Biochemist: An aspartate in one of the target's loops faces both an arginine and a lysine from our 71-residue minibinder. The target is a Tox-REase-7 domain-containing protein from Kineococcus aurantiacus, possibly just one domain of it.

Target sequence: MTIGNQKRVLDGLTEFAVSEVKNVKHQDLTAQLLDNIKYAKDTGRRFDLYLRRGATVSGTLQKAISSGEVNLKWIPFT

Starting binder: MMRFIRSAIADIRASSPGDARAVYDRRRAEYRRRAAALSSPRERDAFHEMWASVKYTFLVKTGEPSLNANQ

Predicted starting complex, target first:
């Protein structure tokens, strides 16, 4: 017998991911993002970072993106 | 779910910058209720991804870089 998992979706958190949305022209690898990376790793989730199209990232953030620690995504419907 | 997202975006875009927070907070409460009612984790994840556009729309309206405006 399978009891349905009625897990509530929290703002910025799902069963699969933790996420952040930023409206910036350039994003550095900040302490906030490092906290999200750690939380994602500790809980078996991906970390999705939503940036507007054309935003640039620092070299350190690019390294985290390339390693898979941060999943860079573009804001949908823009 | 797409209609809800587009409606939330339209509401925020139509608001003044001074009213945008109240509009966002009202739509966020509706989002949370609708997301909690979905039975599928994949549907909740997809809805959550679409909600990113509503968050972004609010940040554009207010000129803020993030929802925690300490930056």
């Amino acid at each position: 017998m399978t009891i349905g998992n009625q897990k509530r979706v929290l703002d910025g958190l799902t069963e699969f991911a933790v996420s952040e949305v930023k409206n910036v022209k350039h994003q550095d690898l900040t302490a906030q993002l490092l906290d999200n990376i750690k939380y994602a790793k500790d809980t078996g989730r991906r970390f999705d970072l939503y940036l507007r199209r054309g935003a640039t990232v620092s070299g350190t953030l690019q390294k985290a993106i390339s390693s898979g620690e941060v999943n860079l995504k573009w804001i949908p419907f823009t | 779910m797409m209609r809800f997202i587009r409606s939330a975006i339209a509401d925020i875009r139509a608001s003044s910058p001074g009213d945008a927070r109240a509009v966002y907070d009202r739509r966020r409460a509706e989002y949370r209720r609708r997301a909690a009612a979905l039975s599928s984790p994949r549907e909740r994840d997809a809805f959550h991804e679409m909600w990113a556009s509503v968050k972004y729309t609010f940040l554009v309206k207010t000129g803020e870089p993030s929802l925690n405006a300490n930056q």

How do they fit together?

Structural biologist: The structures and binding effects here may be plausible, but all are computed, not measured. That aspartate is target D11, salt-bridged to binder R28 and K55. The binder's third helix supplies most contacts, helped by the other helices and the C-terminal loop. Each round mutates the parent sequence, meaning the best design so far.

Biochemist: What does L59H do in the third helix?

Structural biologist: It gives a large predicted loss. Leucine rests against target V21, K22 and N23, while histidine keeps only N23. A polar ring probably covers the valine poorly.

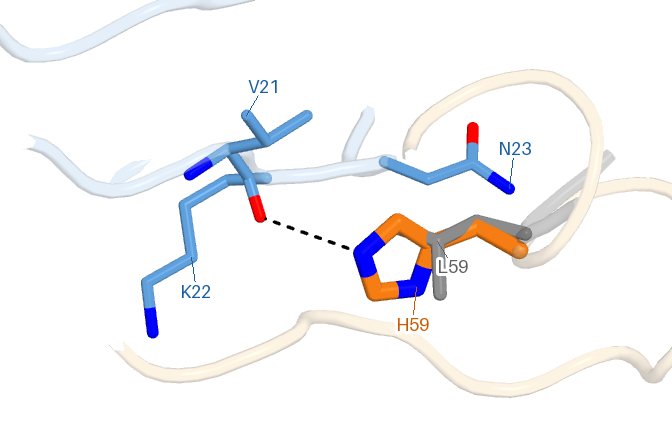
L59H beside target V21, K22 and N23, with the old side chain gray, the new one orange and target residues blue. Throughout, dashed lines are the polar contacts of just the one model drawn; the discussion ignores those that don't recur across predictions.

Biochemist: And A52S, in the same helix?

Structural biologist: Predicted binding is much weaker. Alanine sits against target Y50, where a hydroxyl may be unwelcome, but the variant cannot be placed reliably, so that explanation is tentative.

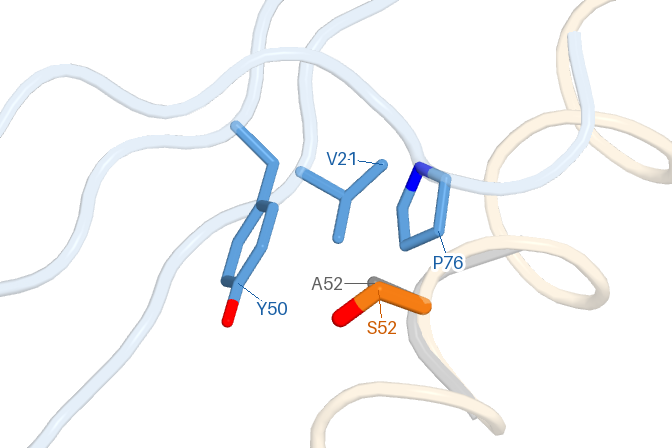
A52S laid onto the parent's pose, with target V21, Y50 and P76.

Biochemist: What about L59F?

Structural biologist: The modelled interface deteriorates sharply. Phenylalanine keeps target V21 but loses K22 and N23, suggesting that hydrophobicity alone is insufficient here.

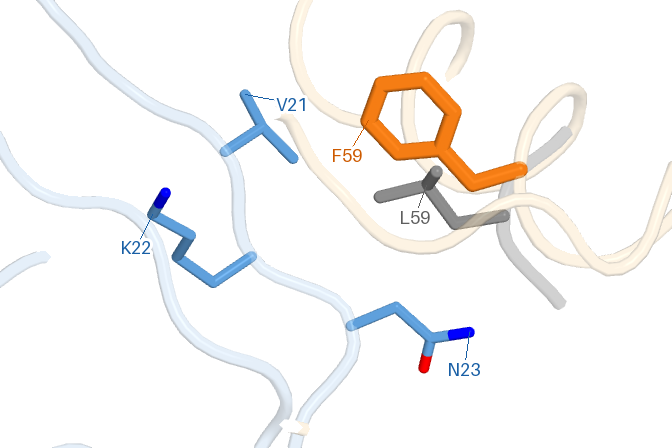
L59F with target V21, K22 and N23.

Biochemist: And L59I?

Structural biologist: This is also expected to be a much weaker binder. Isoleucine reaches target V21 and N23 but not K22. Binder L67 gains a backbone hydrogen bond to target V21, while binder K55 loses its salt bridge to D11. Branching closer to the backbone may spoil the fit.

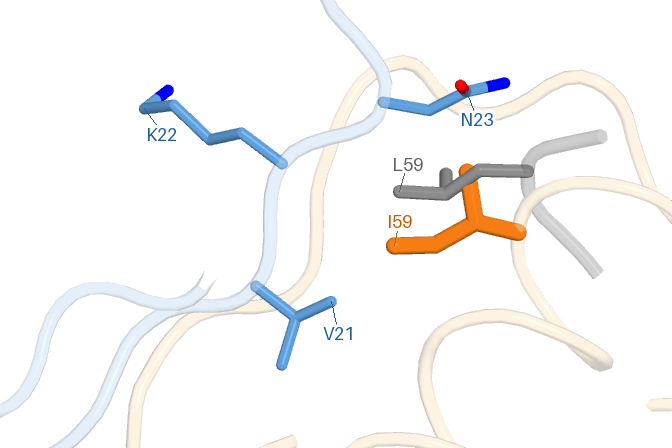
L59I with target V21, K22 and N23.

Biochemist: How does S66I fare in the C-terminal loop?

Structural biologist: The modelled interaction gets far weaker. Serine lies against target K22, whereas isoleucine finds no lasting partner. The binder shifts, its L59 leaves K22, and its P65 loses a backbone hydrogen bond to target N23. This spot may need a small residue.

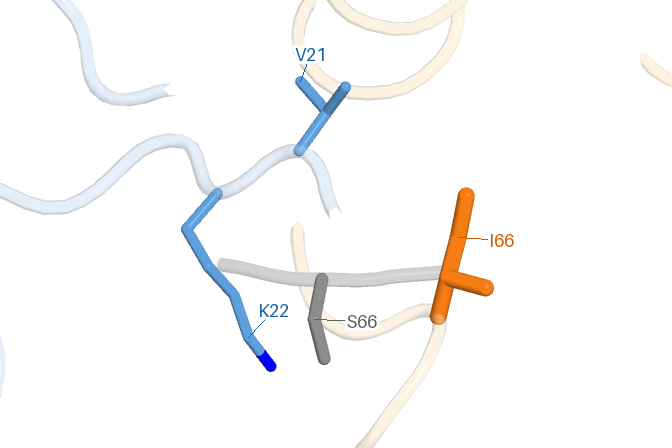
S66I with target V21 and K22.

Biochemist: What happens with R28Y in the second helix?

Structural biologist: Predicted binding is weaker. Tyrosine only grazes target D11 and lacks the charge for arginine's salt bridge, a likely cause. Binder D45 also loses its hydrogen bond to target T14, and binder H48 its contact with target G12.

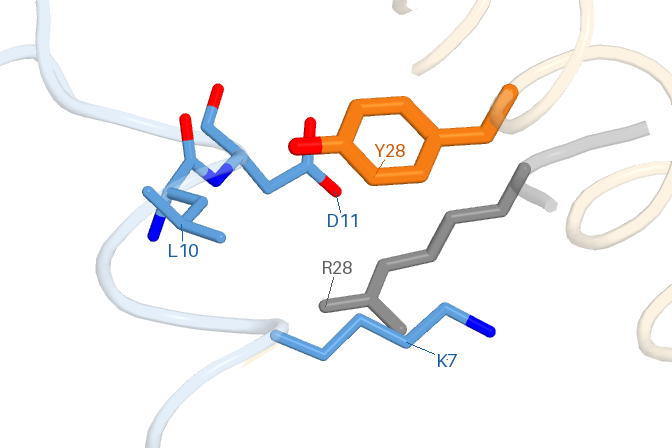
R28Y with target K7, L10 and D11.

Biochemist: And Q71P, at the binder's C-terminus?

Structural biologist: Predicted binding is essentially unchanged. Glutamine only brushes target K22 and Q32, and proline makes no stable contact, so little seems at stake. The parent sequence stays.

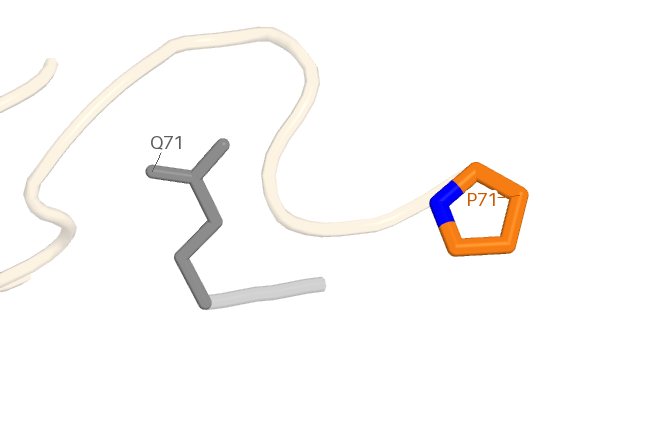
Q71P, with the parent binder laid onto the new pose.

Biochemist: What does K55Y do in the third helix?

Structural biologist: It brings a large predicted loss. Tyrosine retains contact with target V21 but gives up the salt bridge to D11. The binder shifts, losing contacts from its I5, D45 and L59 to target F77, T14 and K22, respectively. Lysine's charge probably helps position the helix.

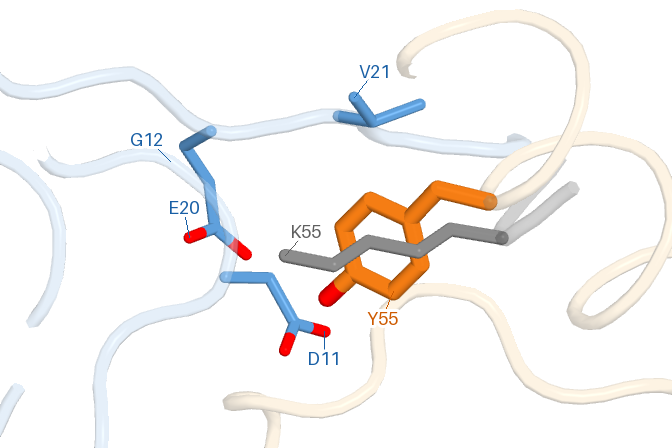
K55Y with target D11, G12, E20 and V21.

Biochemist: And A35S in the second helix?

Structural biologist: The modelled interface improves, and this becomes the parent sequence. Alanine touches target V9, yet serine has no steady partner. Elsewhere, binder P41 gains target E15, while binder E49 leaves target Y50, pairs with R46 and approaches the like-charged D48. These mixed changes don't clearly explain the gain.

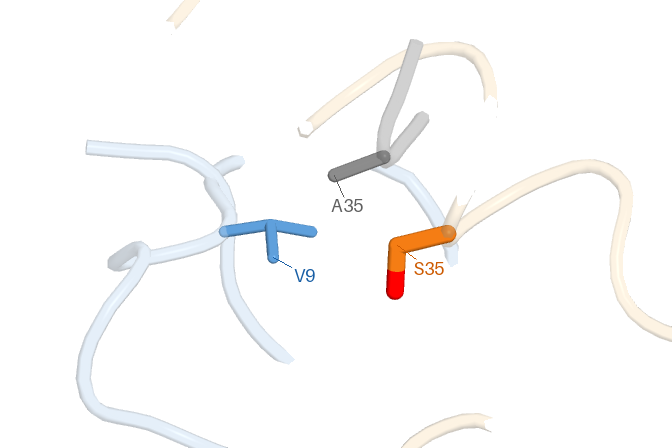
A35S with target V9.

Biochemist: What about Y24F, also in that helix?

Structural biologist: Predicted binding is stronger, so the mutation is kept. Tyrosine hydrogen-bonds to target D11, which phenylalanine merely skims. The contacts don't explain why removing that hydroxyl helps.

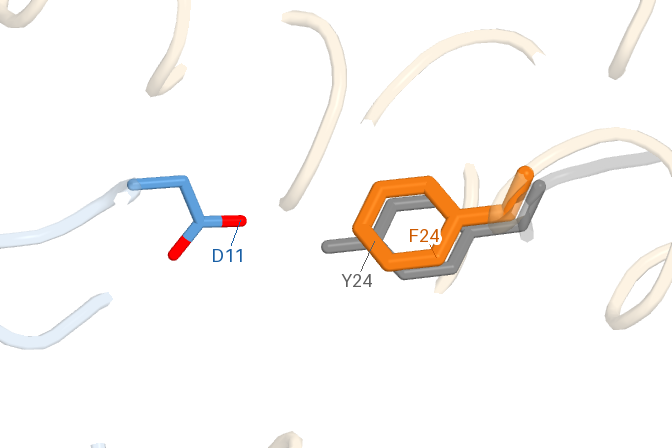
Y24F with target D11.

Biochemist: How does E49M fare in the third helix?

Structural biologist: It is a predicted gain and joins the parent sequence. Glutamate forms salt bridges with target R46 and K73 but lies near D48. Methionine lightly touches target R46, Y50, K73 and F77, perhaps relieving repulsion and the cost of partly burying a charge. Binder Y56 trades target T78 for V21 and P76. Binder L59 gains a backbone hydrogen bond to target N23, although binder S53 loses its bond to P76.

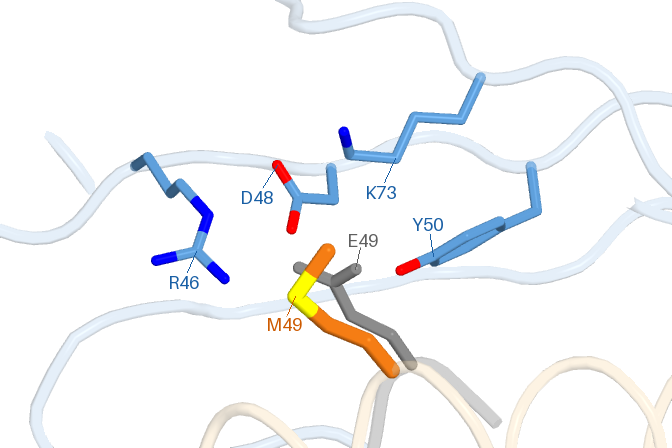
E49M with target R46, D48, Y50 and K73.

Biochemist: And R42P, near that helix's start?

Structural biologist: The modelled interaction gets weaker. Proline contacts target F16 more fully than arginine does, and binder M2 and S53 gain target F77. However, the contacts that binder Y56 and L59 have just acquired disappear, which may outweigh those additions.

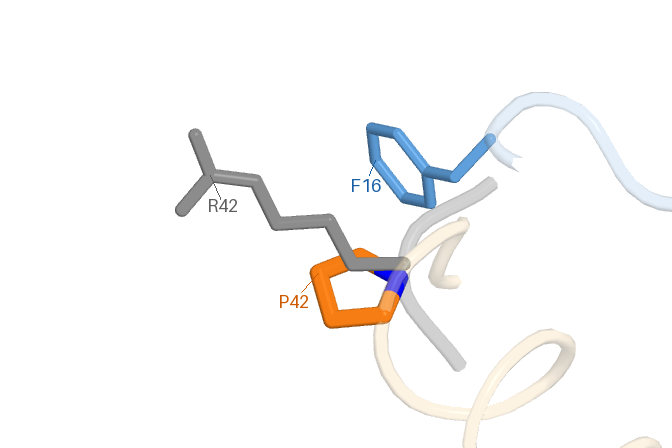
R42P with target F16.

Biochemist: What does Q71H do?

Structural biologist: Predicted binding holds level, and the mutation is not kept. Glutamine's faint contacts with target K22, T30 and Q32 go, while binder N70 picks up Q32. Again, the terminal side chain seems dispensable.

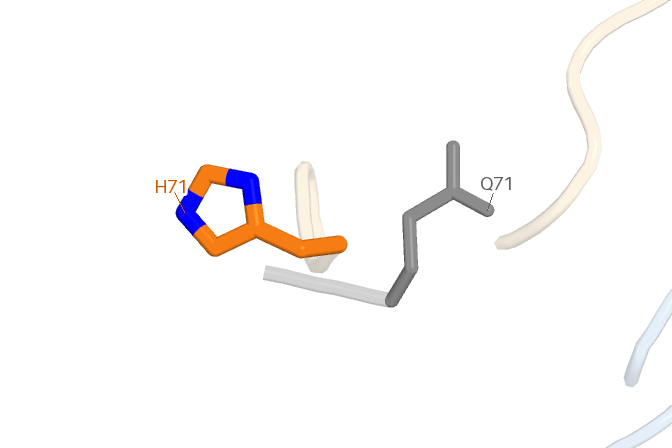
Q71H, with the parent binder laid onto the new pose.

Biochemist: And Y31F in the second helix?

Structural biologist: There is little predicted change, so the parent sequence stands. Either ring lies against target D11, suggesting the hydroxyl is optional. Binder H48 trades target G12 and S19 for D11, against which binder K55 stops packing.

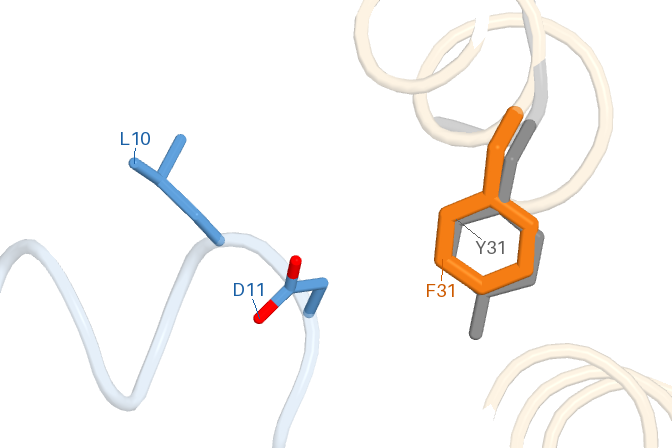
Y31F with target L10 and D11.

Biochemist: What about D45E in the third helix?

Structural biologist: It is expected to be a far weaker binder. Glutamate preserves the hydrogen bond to target T14, the contact with F16 and the salt bridge to R46, but brings its charge near target D48. Repulsion may contribute, as may binder Y56 losing target V21 and P76, and binder L59 losing its backbone bond to N23.

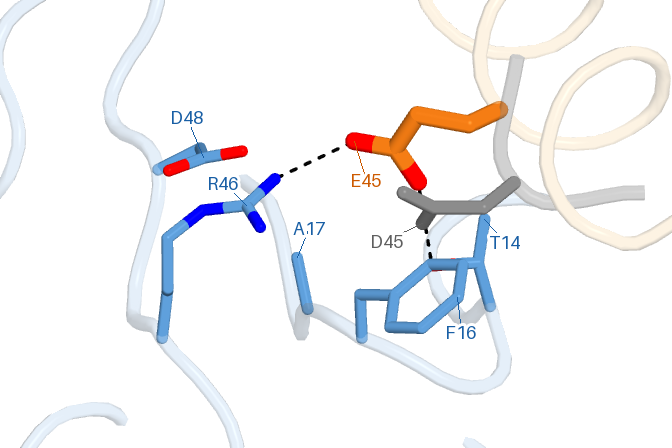
D45E with target T14, F16, A17, R46 and D48.

Biochemist: How does W51F fare, further along that helix?

Structural biologist: The modelled interface deteriorates greatly. Tryptophan both presses against target D11 and hydrogen-bonds to it. Phenylalanine is smaller, has no ring NH and hardly reaches it. That probably explains the loss, which comes despite binder R28 regaining a salt bridge there.

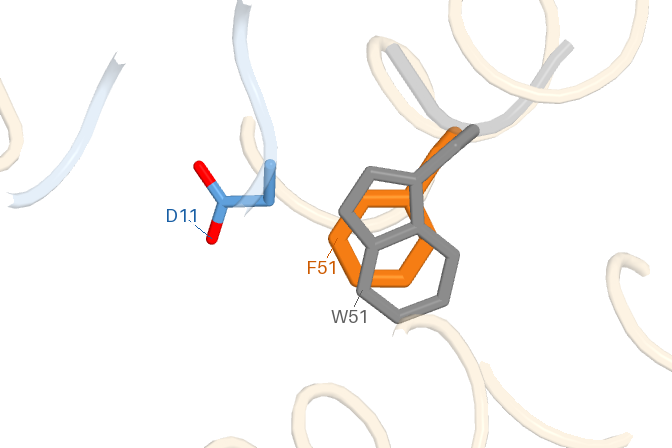
W51F with target D11.

Biochemist: And R28K?

Structural biologist: Predicted binding is about the same, and arginine stays. In this parent it contacts target D11 without a salt bridge, while lysine makes both. Given the tyrosine result, a flexible, positive side chain seems to suit this position.

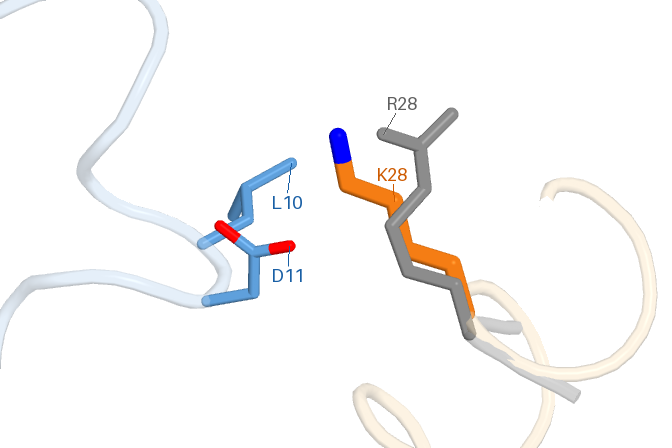
R28K with target L10 and D11.

Biochemist: What does L59G do?

Structural biologist: The predicted loss is large. Leucine contacts target V21 and N23, with a backbone hydrogen bond to the latter, whereas glycine scarcely meets N23. Binder E64 also loses its bond to N23, and binder Y56 leaves target V21 and P76. Removing the side chain probably leaves a gap and loosens the helix.

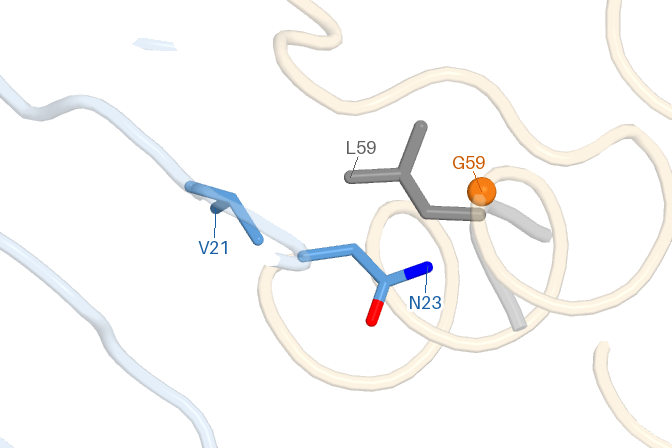
L59G with target V21 and N23.

Biochemist: Which design comes out best overall?

Structural biologist: The one carrying A35S, Y24F and E49M. It is expected to be a much stronger binder than the start, and its interface is predicted with confidence.

Final binder: MMRFIRSAIADIRASSPGDARAVFDRRRAEYRRRSAALSSPRERDAFHMMWASVKYTFLVKTGEPSLNANQ

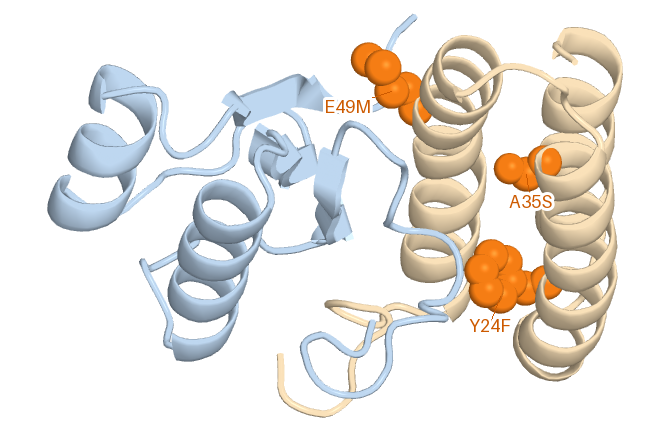
The final complex, with the target pale blue, the binder pale orange and side chains that differ from the start as orange spheres.

Biochemist: So what does this target want from a binder?

Structural biologist: The predictions favor an interface carried by the third helix. Around target D11, they favor the hydrogen-bonding ring of binder W51, the positive charge of K55, and arginine or lysine at 28. Target V21 and N23 are best served by leucine at binder position 59, beside the aromatic Y56, which makes broad contacts but is untested by mutation. The short acid of binder D45 suits target T14 and R46, and small residues at binder 52 and 66, alanine and serine respectively, suit target Y50 and K22.

On the binder, the predictions also prefer neutral methionine at 49 and, for less clear reasons, phenylalanine at 24 and serine at 35. They disfavor bringing negative charge near target D48, putting proline at binder 42, or reshaping binder L59, even to isoleucine.